Researcher: This site on a Hyphomicrobiales 4-vinyl reductase asks a binder to cover oily helical side chains while accommodating their polar neighbours.

The target is: MRPAVEIEVDGETGVWTTDGLPMLYIPRHFMLGIHDTVEQALGRERYKDLLSQSGAASAYFWCKQQAEARQLDGVDVFRHYLSRLSDRGWGQFHLENASFEHGTATIRLENSVYVLGRKTEAEQPVCYMFEGFIVGGLTYLAESKGLGFTSVTCREVQCQAQGHGFCRFEAGMTP

The starting minibinder is: GDDDDDDDLNSEKFKIALGAAAFISHNLPDDEADEAIEKIAKKLSPKQREAFYRFVDNVREALRQ

Predicted starting complex, target first:
Amino acid sequence: MRPAVEIEVDGETGVWTTDGLPMLYIPRHFMLGIHDTVEQALGRERYKDLLSQSGAASAYFWCKQQAEARQLDGVDVFRHYLSRLSDRGWGQFHLENASFEHGTATIRLENSVYVLGRKTEAEQPVCYMFEGFIVGGLTYLAESKGLGFTSVTCREVQCQAQGHGFCRFEAGMTP
Amino acid sequence: GDDDDDDDLNSEKFKIALGAAAFISHNLPDDEADEAIEKIAKKLSPKQREAFYRFVDNVREALRQ
């Protein structure tokens, strides 16, 4: 099986792109090593805050750009985003539930880059970047559909790094 | 020998340290970043640490543009 992504290479710069965005192809253990090293240096809470803020901004603008380029509505662009994260090897994301009337969403993730390759079980969830990605994508969705939500939150409630079969994220959108 | 990998400027451990320091420098002001960067540097050999701090200085200069 081959990855379902197209990679273009600029002949002058050597920069790889997918979906119109500059990309890297790197080993998973390098991402996990950076993640753990930064967490050890900053402490968990500061690192989570930085990743959540950075991840949310990244996801929001990616979803906005792709919705405009592909003429997708907010739900379809969020599903597209999760699919493209999966296709690019971050892990396998599944949107299990979304309720715009209740402002809730549940996302399942398998084989997260932050999980596979760990030697020991974690005491707490570790996929902080993906909490941010989900917040950013759902923020774009809520805004693009005019749903009136002013706050989006997301928490990983179980993590494969803790020994669960998969990661689960619970997101909430409130007025 | 086995200690030569710790002095290797191309080792995976050293490259990970550079990546982590770049992340910290990009996302935090220099004064907040310094404590975290010091913690990473303490785990490096003296040769690696010298090159590491040159890298950090270069990243910070590039970010000030």

Modeller: The structures and outcomes here are computed, so real binding may differ. Swapped residues belong to the binder, and the partners they touch belong to the target. The template is the best design so far.

Researcher: How does recognition change with proline in place of Asp6, off the interface, and alanine in place of Leu28, which touches Leu42 and Leu50?

Modeller: Predicted recognition is unchanged, so the template stays. Ala28 only grazes Leu50, suggesting the leucine's packing is dispensable.

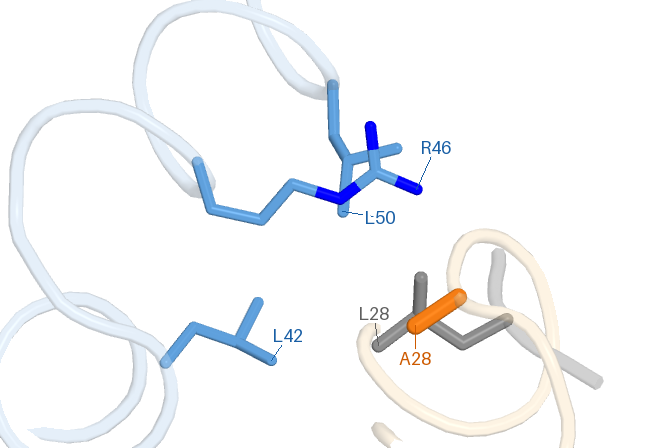
Alanine (new, orange) in place of Leu28 (old, gray), with target Leu42, Arg46 and Leu50 (blue). Dashes in these pictures mark polar contacts in a single prediction; the text counts only contacts that most of the models share.

Researcher: What happens to affinity with aspartate in place of Glu12, phenylalanine in place of Lys15 and methionine in place of Leu28? Glu12 hydrogen-bonds to His29; Lys15 brushes Phe30.

Modeller: Predicted affinity holds steady. Asp12 keeps the bond, it and Phe15 meet Phe30, and Met28 retains leucine's partners, without evident net benefit.

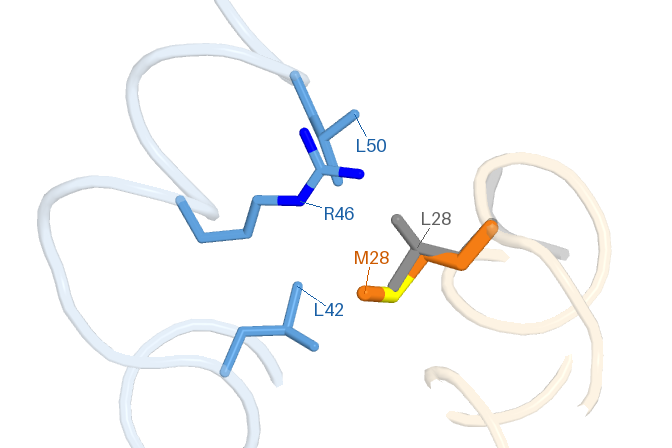
Methionine in place of Leu28, with target Leu42, Arg46 and Leu50.

Researcher: Would I get a better binder with isoleucine, leucine, phenylalanine and arginine in place of Glu12, Ala20, Leu28 and Lys43, respectively? Ala20 touches Thr37; Lys43 hydrogen-bonds to Gln40.

Modeller: No, a far worse one is predicted, with no reliable placement. Lost hydrogen bonding or crowding at Thr37 could contribute.

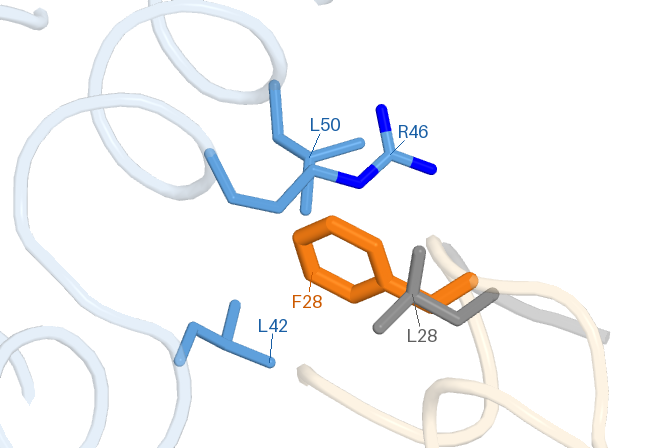
Phenylalanine in place of Leu28, overlaid on the template's pose, with target Leu42 and Leu50.

Researcher: How does recognition respond to methionine, valine, threonine and asparagine in place of Asn27, Ala36, Ile40 and Lys43? Asn27 touches Leu50; Ala36 and Ile40 together cover Thr37, Ala41 and Leu42.

Modeller: Predicted recognition worsens, and the binding geometry is uncertain. The second helix may fit less snugly.

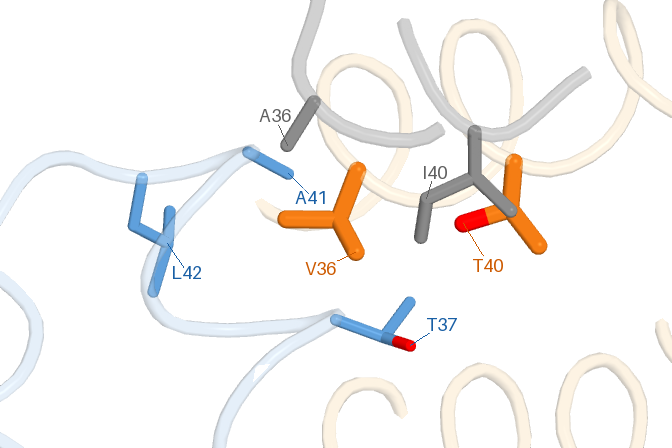
Valine and threonine in place of Ala36 and Ile40, with target Thr37, Ala41 and Leu42.

Researcher: What do glycine, glutamine, alanine and arginine in place of Asn10, Lys15, Glu38 and Lys47 do to affinity? Only Lys15 reaches the target.

Modeller: Nothing meaningful is predicted. Gln15 rests against Phe30; the others remain off the interface.

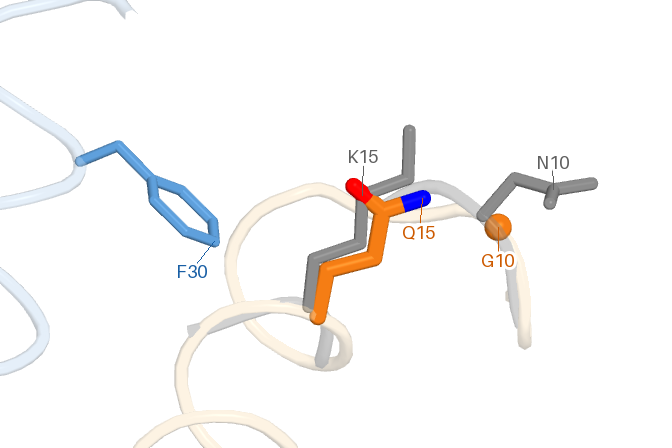
Glutamine and glycine in place of Lys15 and Asn10, with target Phe30.

Researcher: Would ordering just aspartate in place of Glu12, at His29, and alanine in place of Leu28, at Leu42 and Leu50, give a better binder?

Modeller: Yes, by prediction, and this mutant becomes the template. Asp12 keeps the hydrogen bond and adds Phe30 packing, while Ala28 skims Leu50. The shorter acid may fit better, but both swaps also appear in neutral mutants, so neither earns sole credit.

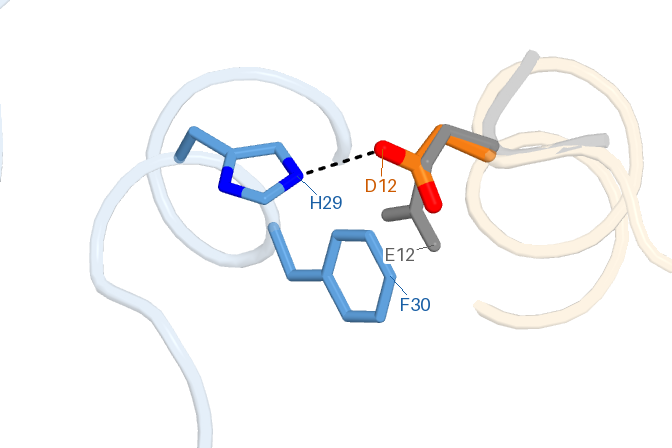
Aspartate in place of Glu12, with target His29 and Phe30.

Researcher: How is recognition altered by leucine, tyrosine, isoleucine and methionine in place of Asp12, Lys15, Ala20 and Lys39? The first three cover His29, Phe30 and Thr37; Lys39 hydrogen-bonds to Ala41's backbone.

Modeller: Modelled recognition worsens sharply, leaving no trustworthy pose. Removing two hydrogen-bonding side chains and enlarging Ala20 are plausible causes.

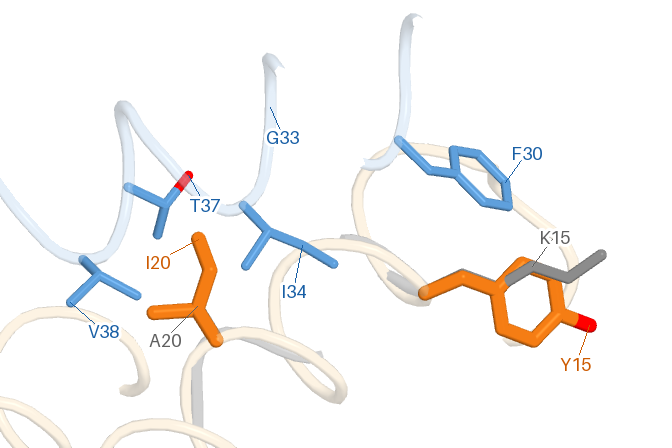
Isoleucine and tyrosine in place of Ala20 and Lys15, overlaid on the template's pose, with target Phe30 and Thr37.

Researcher: Does affinity move with phenylalanine, methionine and glutamate in place of Asn10, Lys15 and Ala62? Only Lys15 has a partner, Phe30.

Modeller: Computed affinity holds steady. Met15 takes over that contact, and the binder's Asp12 gains packing against His29.

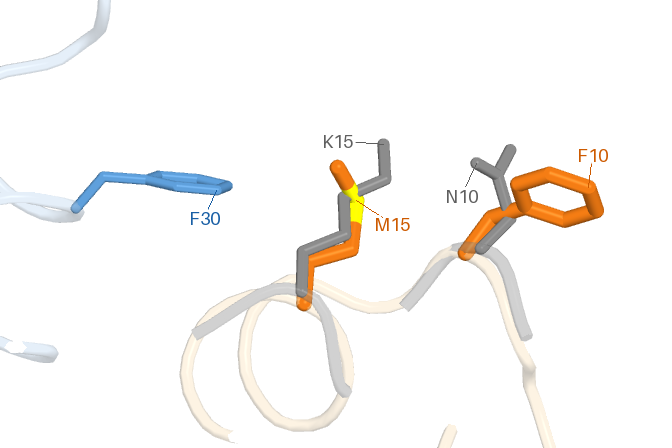
Methionine and phenylalanine in place of Lys15 and Asn10, with target Phe30.

Researcher: Would methionine in place of Lys15, at Phe30, improve the binder alongside aspartate and glutamate in place of the noncontacting Asn58 and Ala62?

Modeller: Yes, a better binder is predicted, and all three carry forward. Met15 lies against Phe30, a reasonable nonpolar pairing, but does so in the previous mutant too. Contacts don't explain the gain.

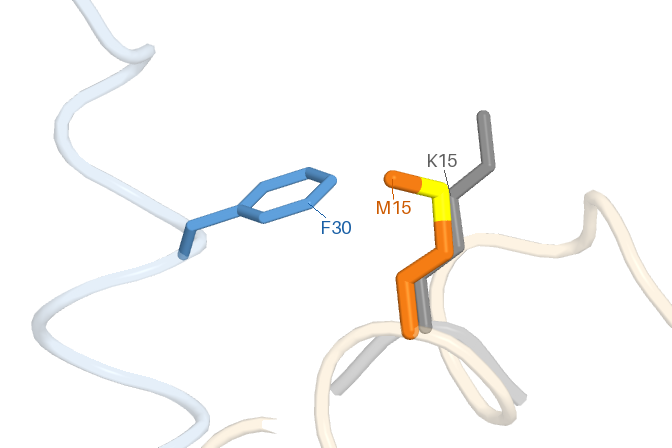
Methionine in place of Lys15, with target Phe30.

Researcher: How does recognition fare with phenylalanine in place of Gly19, which grazes Ile34, and proline in place of Ala36, against Ala41 and Leu42?

Modeller: It is predicted to worsen greatly. Phe19 reaches Phe30 and Ile34, and Pro36 keeps alanine's partners, but the binder's Lys39 loses its bond to Ala41. Proline may distort the helix, or phenylalanine may crowd the interface.

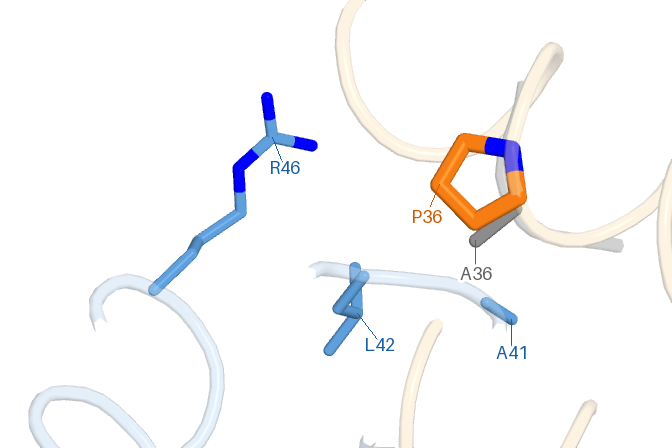
Proline in place of Ala36, with target Ala41, Leu42 and Arg46.

Researcher: What happens to affinity with asparagine, arginine, leucine and glycine in place of Gly1, His26, Ile37 and Ala51, all without lasting target contacts?

Modeller: Predicted affinity rises, making this the template. The new residues also lack partners, but the binder's Phe23 gains packing against Leu50, so the effect may be indirect.

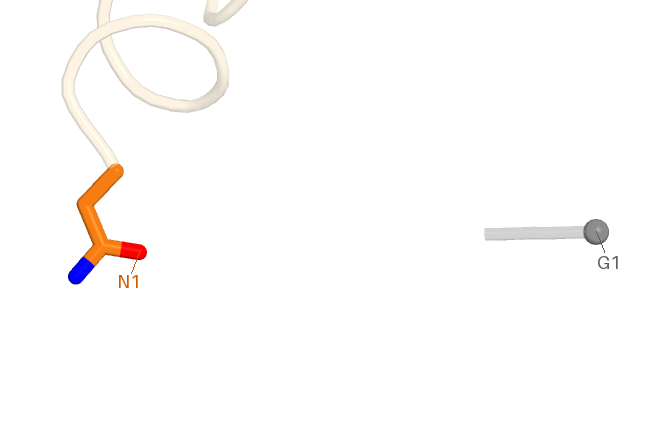
Asparagine in place of Gly1, with the old binder overlaid on the new pose.

Researcher: Would I do better ordering histidine in place of Asp12, at His29 and Phe30, and valine in place of Ala20, at Thr37?

Modeller: No, a far worse binder is expected, with no dependable pose. Perhaps His29 prefers an acidic partner, or branched valine crowds Thr37.

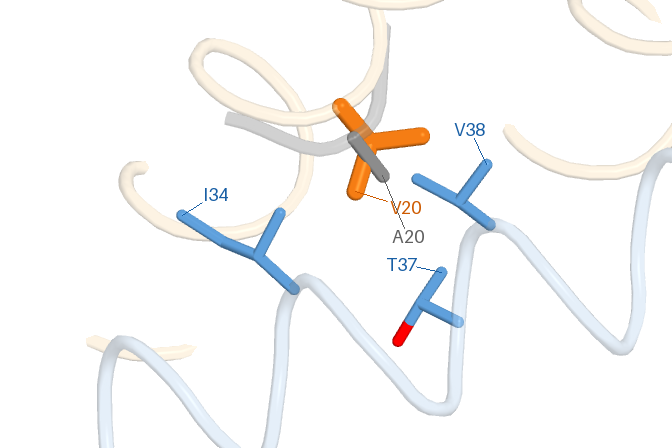
Valine in place of Ala20, with target Ile34, Thr37 and Val38.

Researcher: How does recognition change with serine, isoleucine, glutamate and alanine in place of Asp8, Leu9, Asp12 and Glu62? Only Asp12 engages the target.

Modeller: Predicted recognition is far worse. Glu12 preserves the His29 bond and the packing on His29 and Phe30, so contacts leave the loss unexplained.

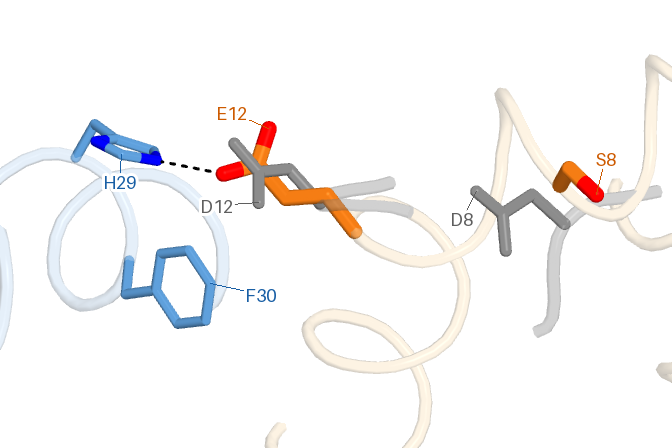
Glutamate and serine in place of Asp12 and Asp8, with target His29 and Phe30.

Researcher: What do phenylalanine, valine, isoleucine and histidine in place of Asp12, Ala20, Phe23 and Ile40 do to affinity? All are interface residues, with Phe23 touching Val38, Tyr47, Leu50 and Leu51.

Modeller: Predicted affinity falls steeply, and placement is uncertain. Several anchoring points probably suffer together.

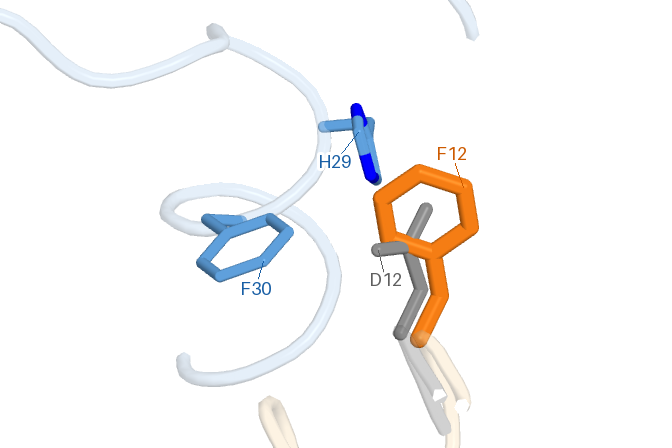
Phenylalanine in place of Asp12, overlaid on the template's pose, with target His29 and Phe30.

Researcher: Would isoleucine, valine, asparagine and arginine in place of Leu9, Ser25, Asp34 and Lys47 make a better binder? None has a steady partner.

Modeller: Yes, by prediction, and the template takes all four. They add no contacts, and the binder's Asn27 loses its packing against Leu50, so the cause is unclear.

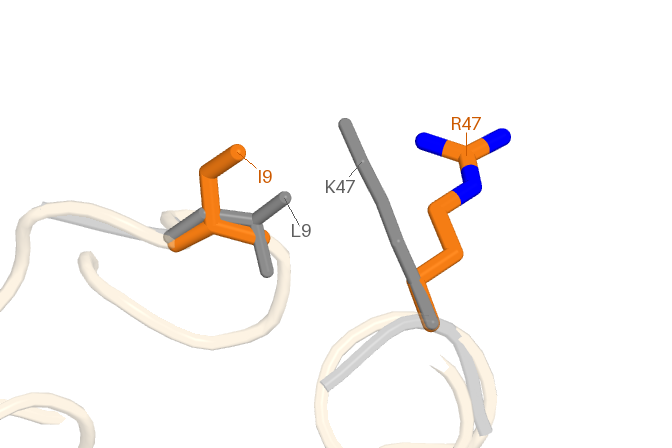
Isoleucine and arginine in place of Leu9 and Lys47, with no target residue nearby.

Researcher: How is recognition affected by phenylalanine in place of Asp12, bonded to His29, and serine in place of Ile16, which covers Phe30, Gly33 and Ile34?

Modeller: Modelled recognition worsens greatly. Phe12 keeps the packing without the hydrogen bond, and small, polar Ser16 reaches only Gly33. Either loss could matter.

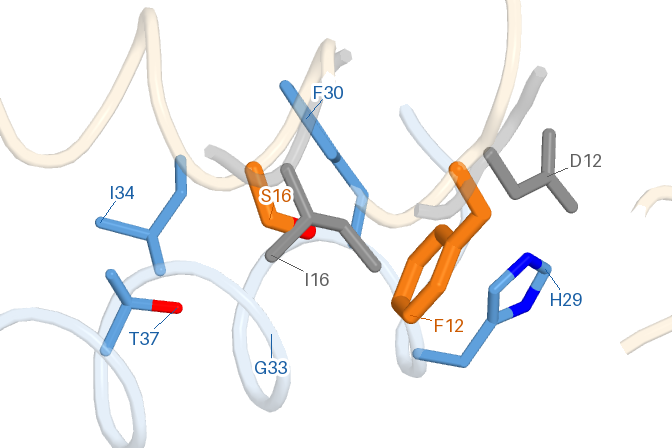
Serine and phenylalanine in place of Ile16 and Asp12, with target His29, Phe30, Gly33 and Ile34.

Researcher: And affinity with histidine, methionine and valine in place of Asp12, Ile16 and Ala20, which line the target helix from His29 to Thr37?

Modeller: It is predicted to drop sharply, without a convincing pose. The histidine and valine already fare badly together, so methionine's effect is unknown.

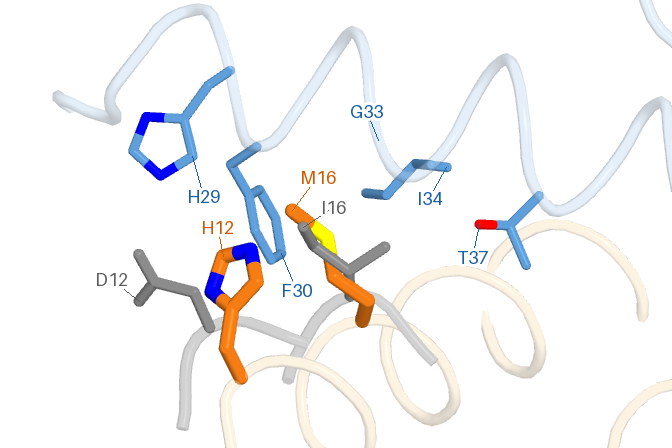
Methionine and histidine in place of Ile16 and Asp12, with target His29, Phe30 and Ile34.

Researcher: Would I gain by ordering valines in place of Phe23 and Ile24, tryptophan in place of Pro29 and serine in place of Lys39? Phe23 and Ile24 cover the patch around Val38, Pro29 brushes Arg46, and Lys39 bonds to Ala41.

Modeller: No, a far worse binder is predicted. Val23 retains only Val38, Val24 and Ser39 make glancing contacts, and Trp29 has none that lasts. Reduced packing probably outweighs binder Asn27 regaining Leu50 and binder Asp30 forming a salt bridge with Arg46.

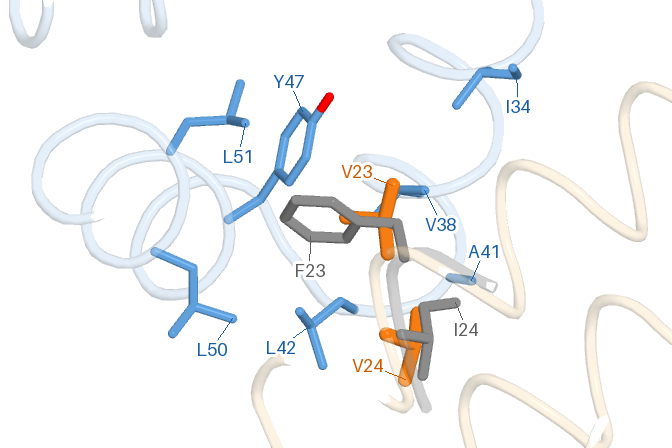
Valines in place of Phe23 and Ile24, with target Val38, Leu42, Tyr47, Leu50 and Leu51.

Researcher: Which design comes out best?

Modeller: The template that adds Ile9, Val25, Asn34 and Arg47, predicted to be far better than the start: NDDDDDDDINSDKFMIALGAAAFIVRNAPDDEANEALEKIAKKLSPRQREGFYRFVDDVREELRQ

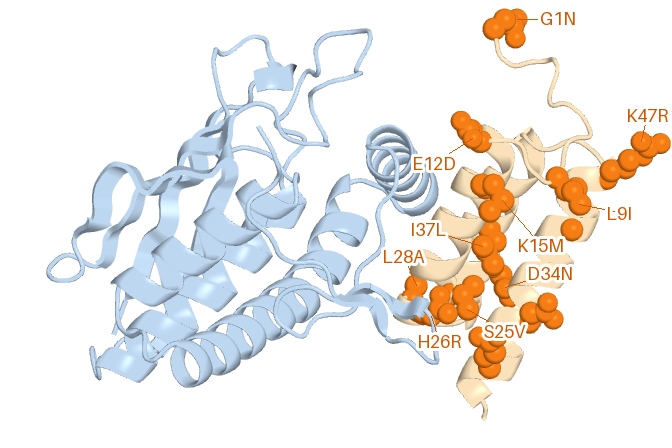
The final complex, with the target pale blue, the binder pale orange and side chains changed from the start as orange spheres.

Researcher: What does this target want from a binder?

Modeller: On the binder's first helix, the predictions favor Asp12 hydrogen-bonding to His29, with nonpolar Met15 and Ile16 against Phe30, though position 15 tolerates variety. Small Ala20 faces Thr37, while aromatic Phe23 and aliphatic Ile24 cover the patch around Val38.

On the second helix, they favor nonpolar Ala36 and Ile40 around Ala41, bordered by polar links from binder Glu32, Lys39 and Lys43 to target Arg46, Ala41's backbone and Gln40, respectively.

They disfavor losing the acid at binder position 12, enlarging 19 or 20, shrinking 16 or 23, and placing proline at 36. Each warning rests on combined swaps, so individual blame remains an inference.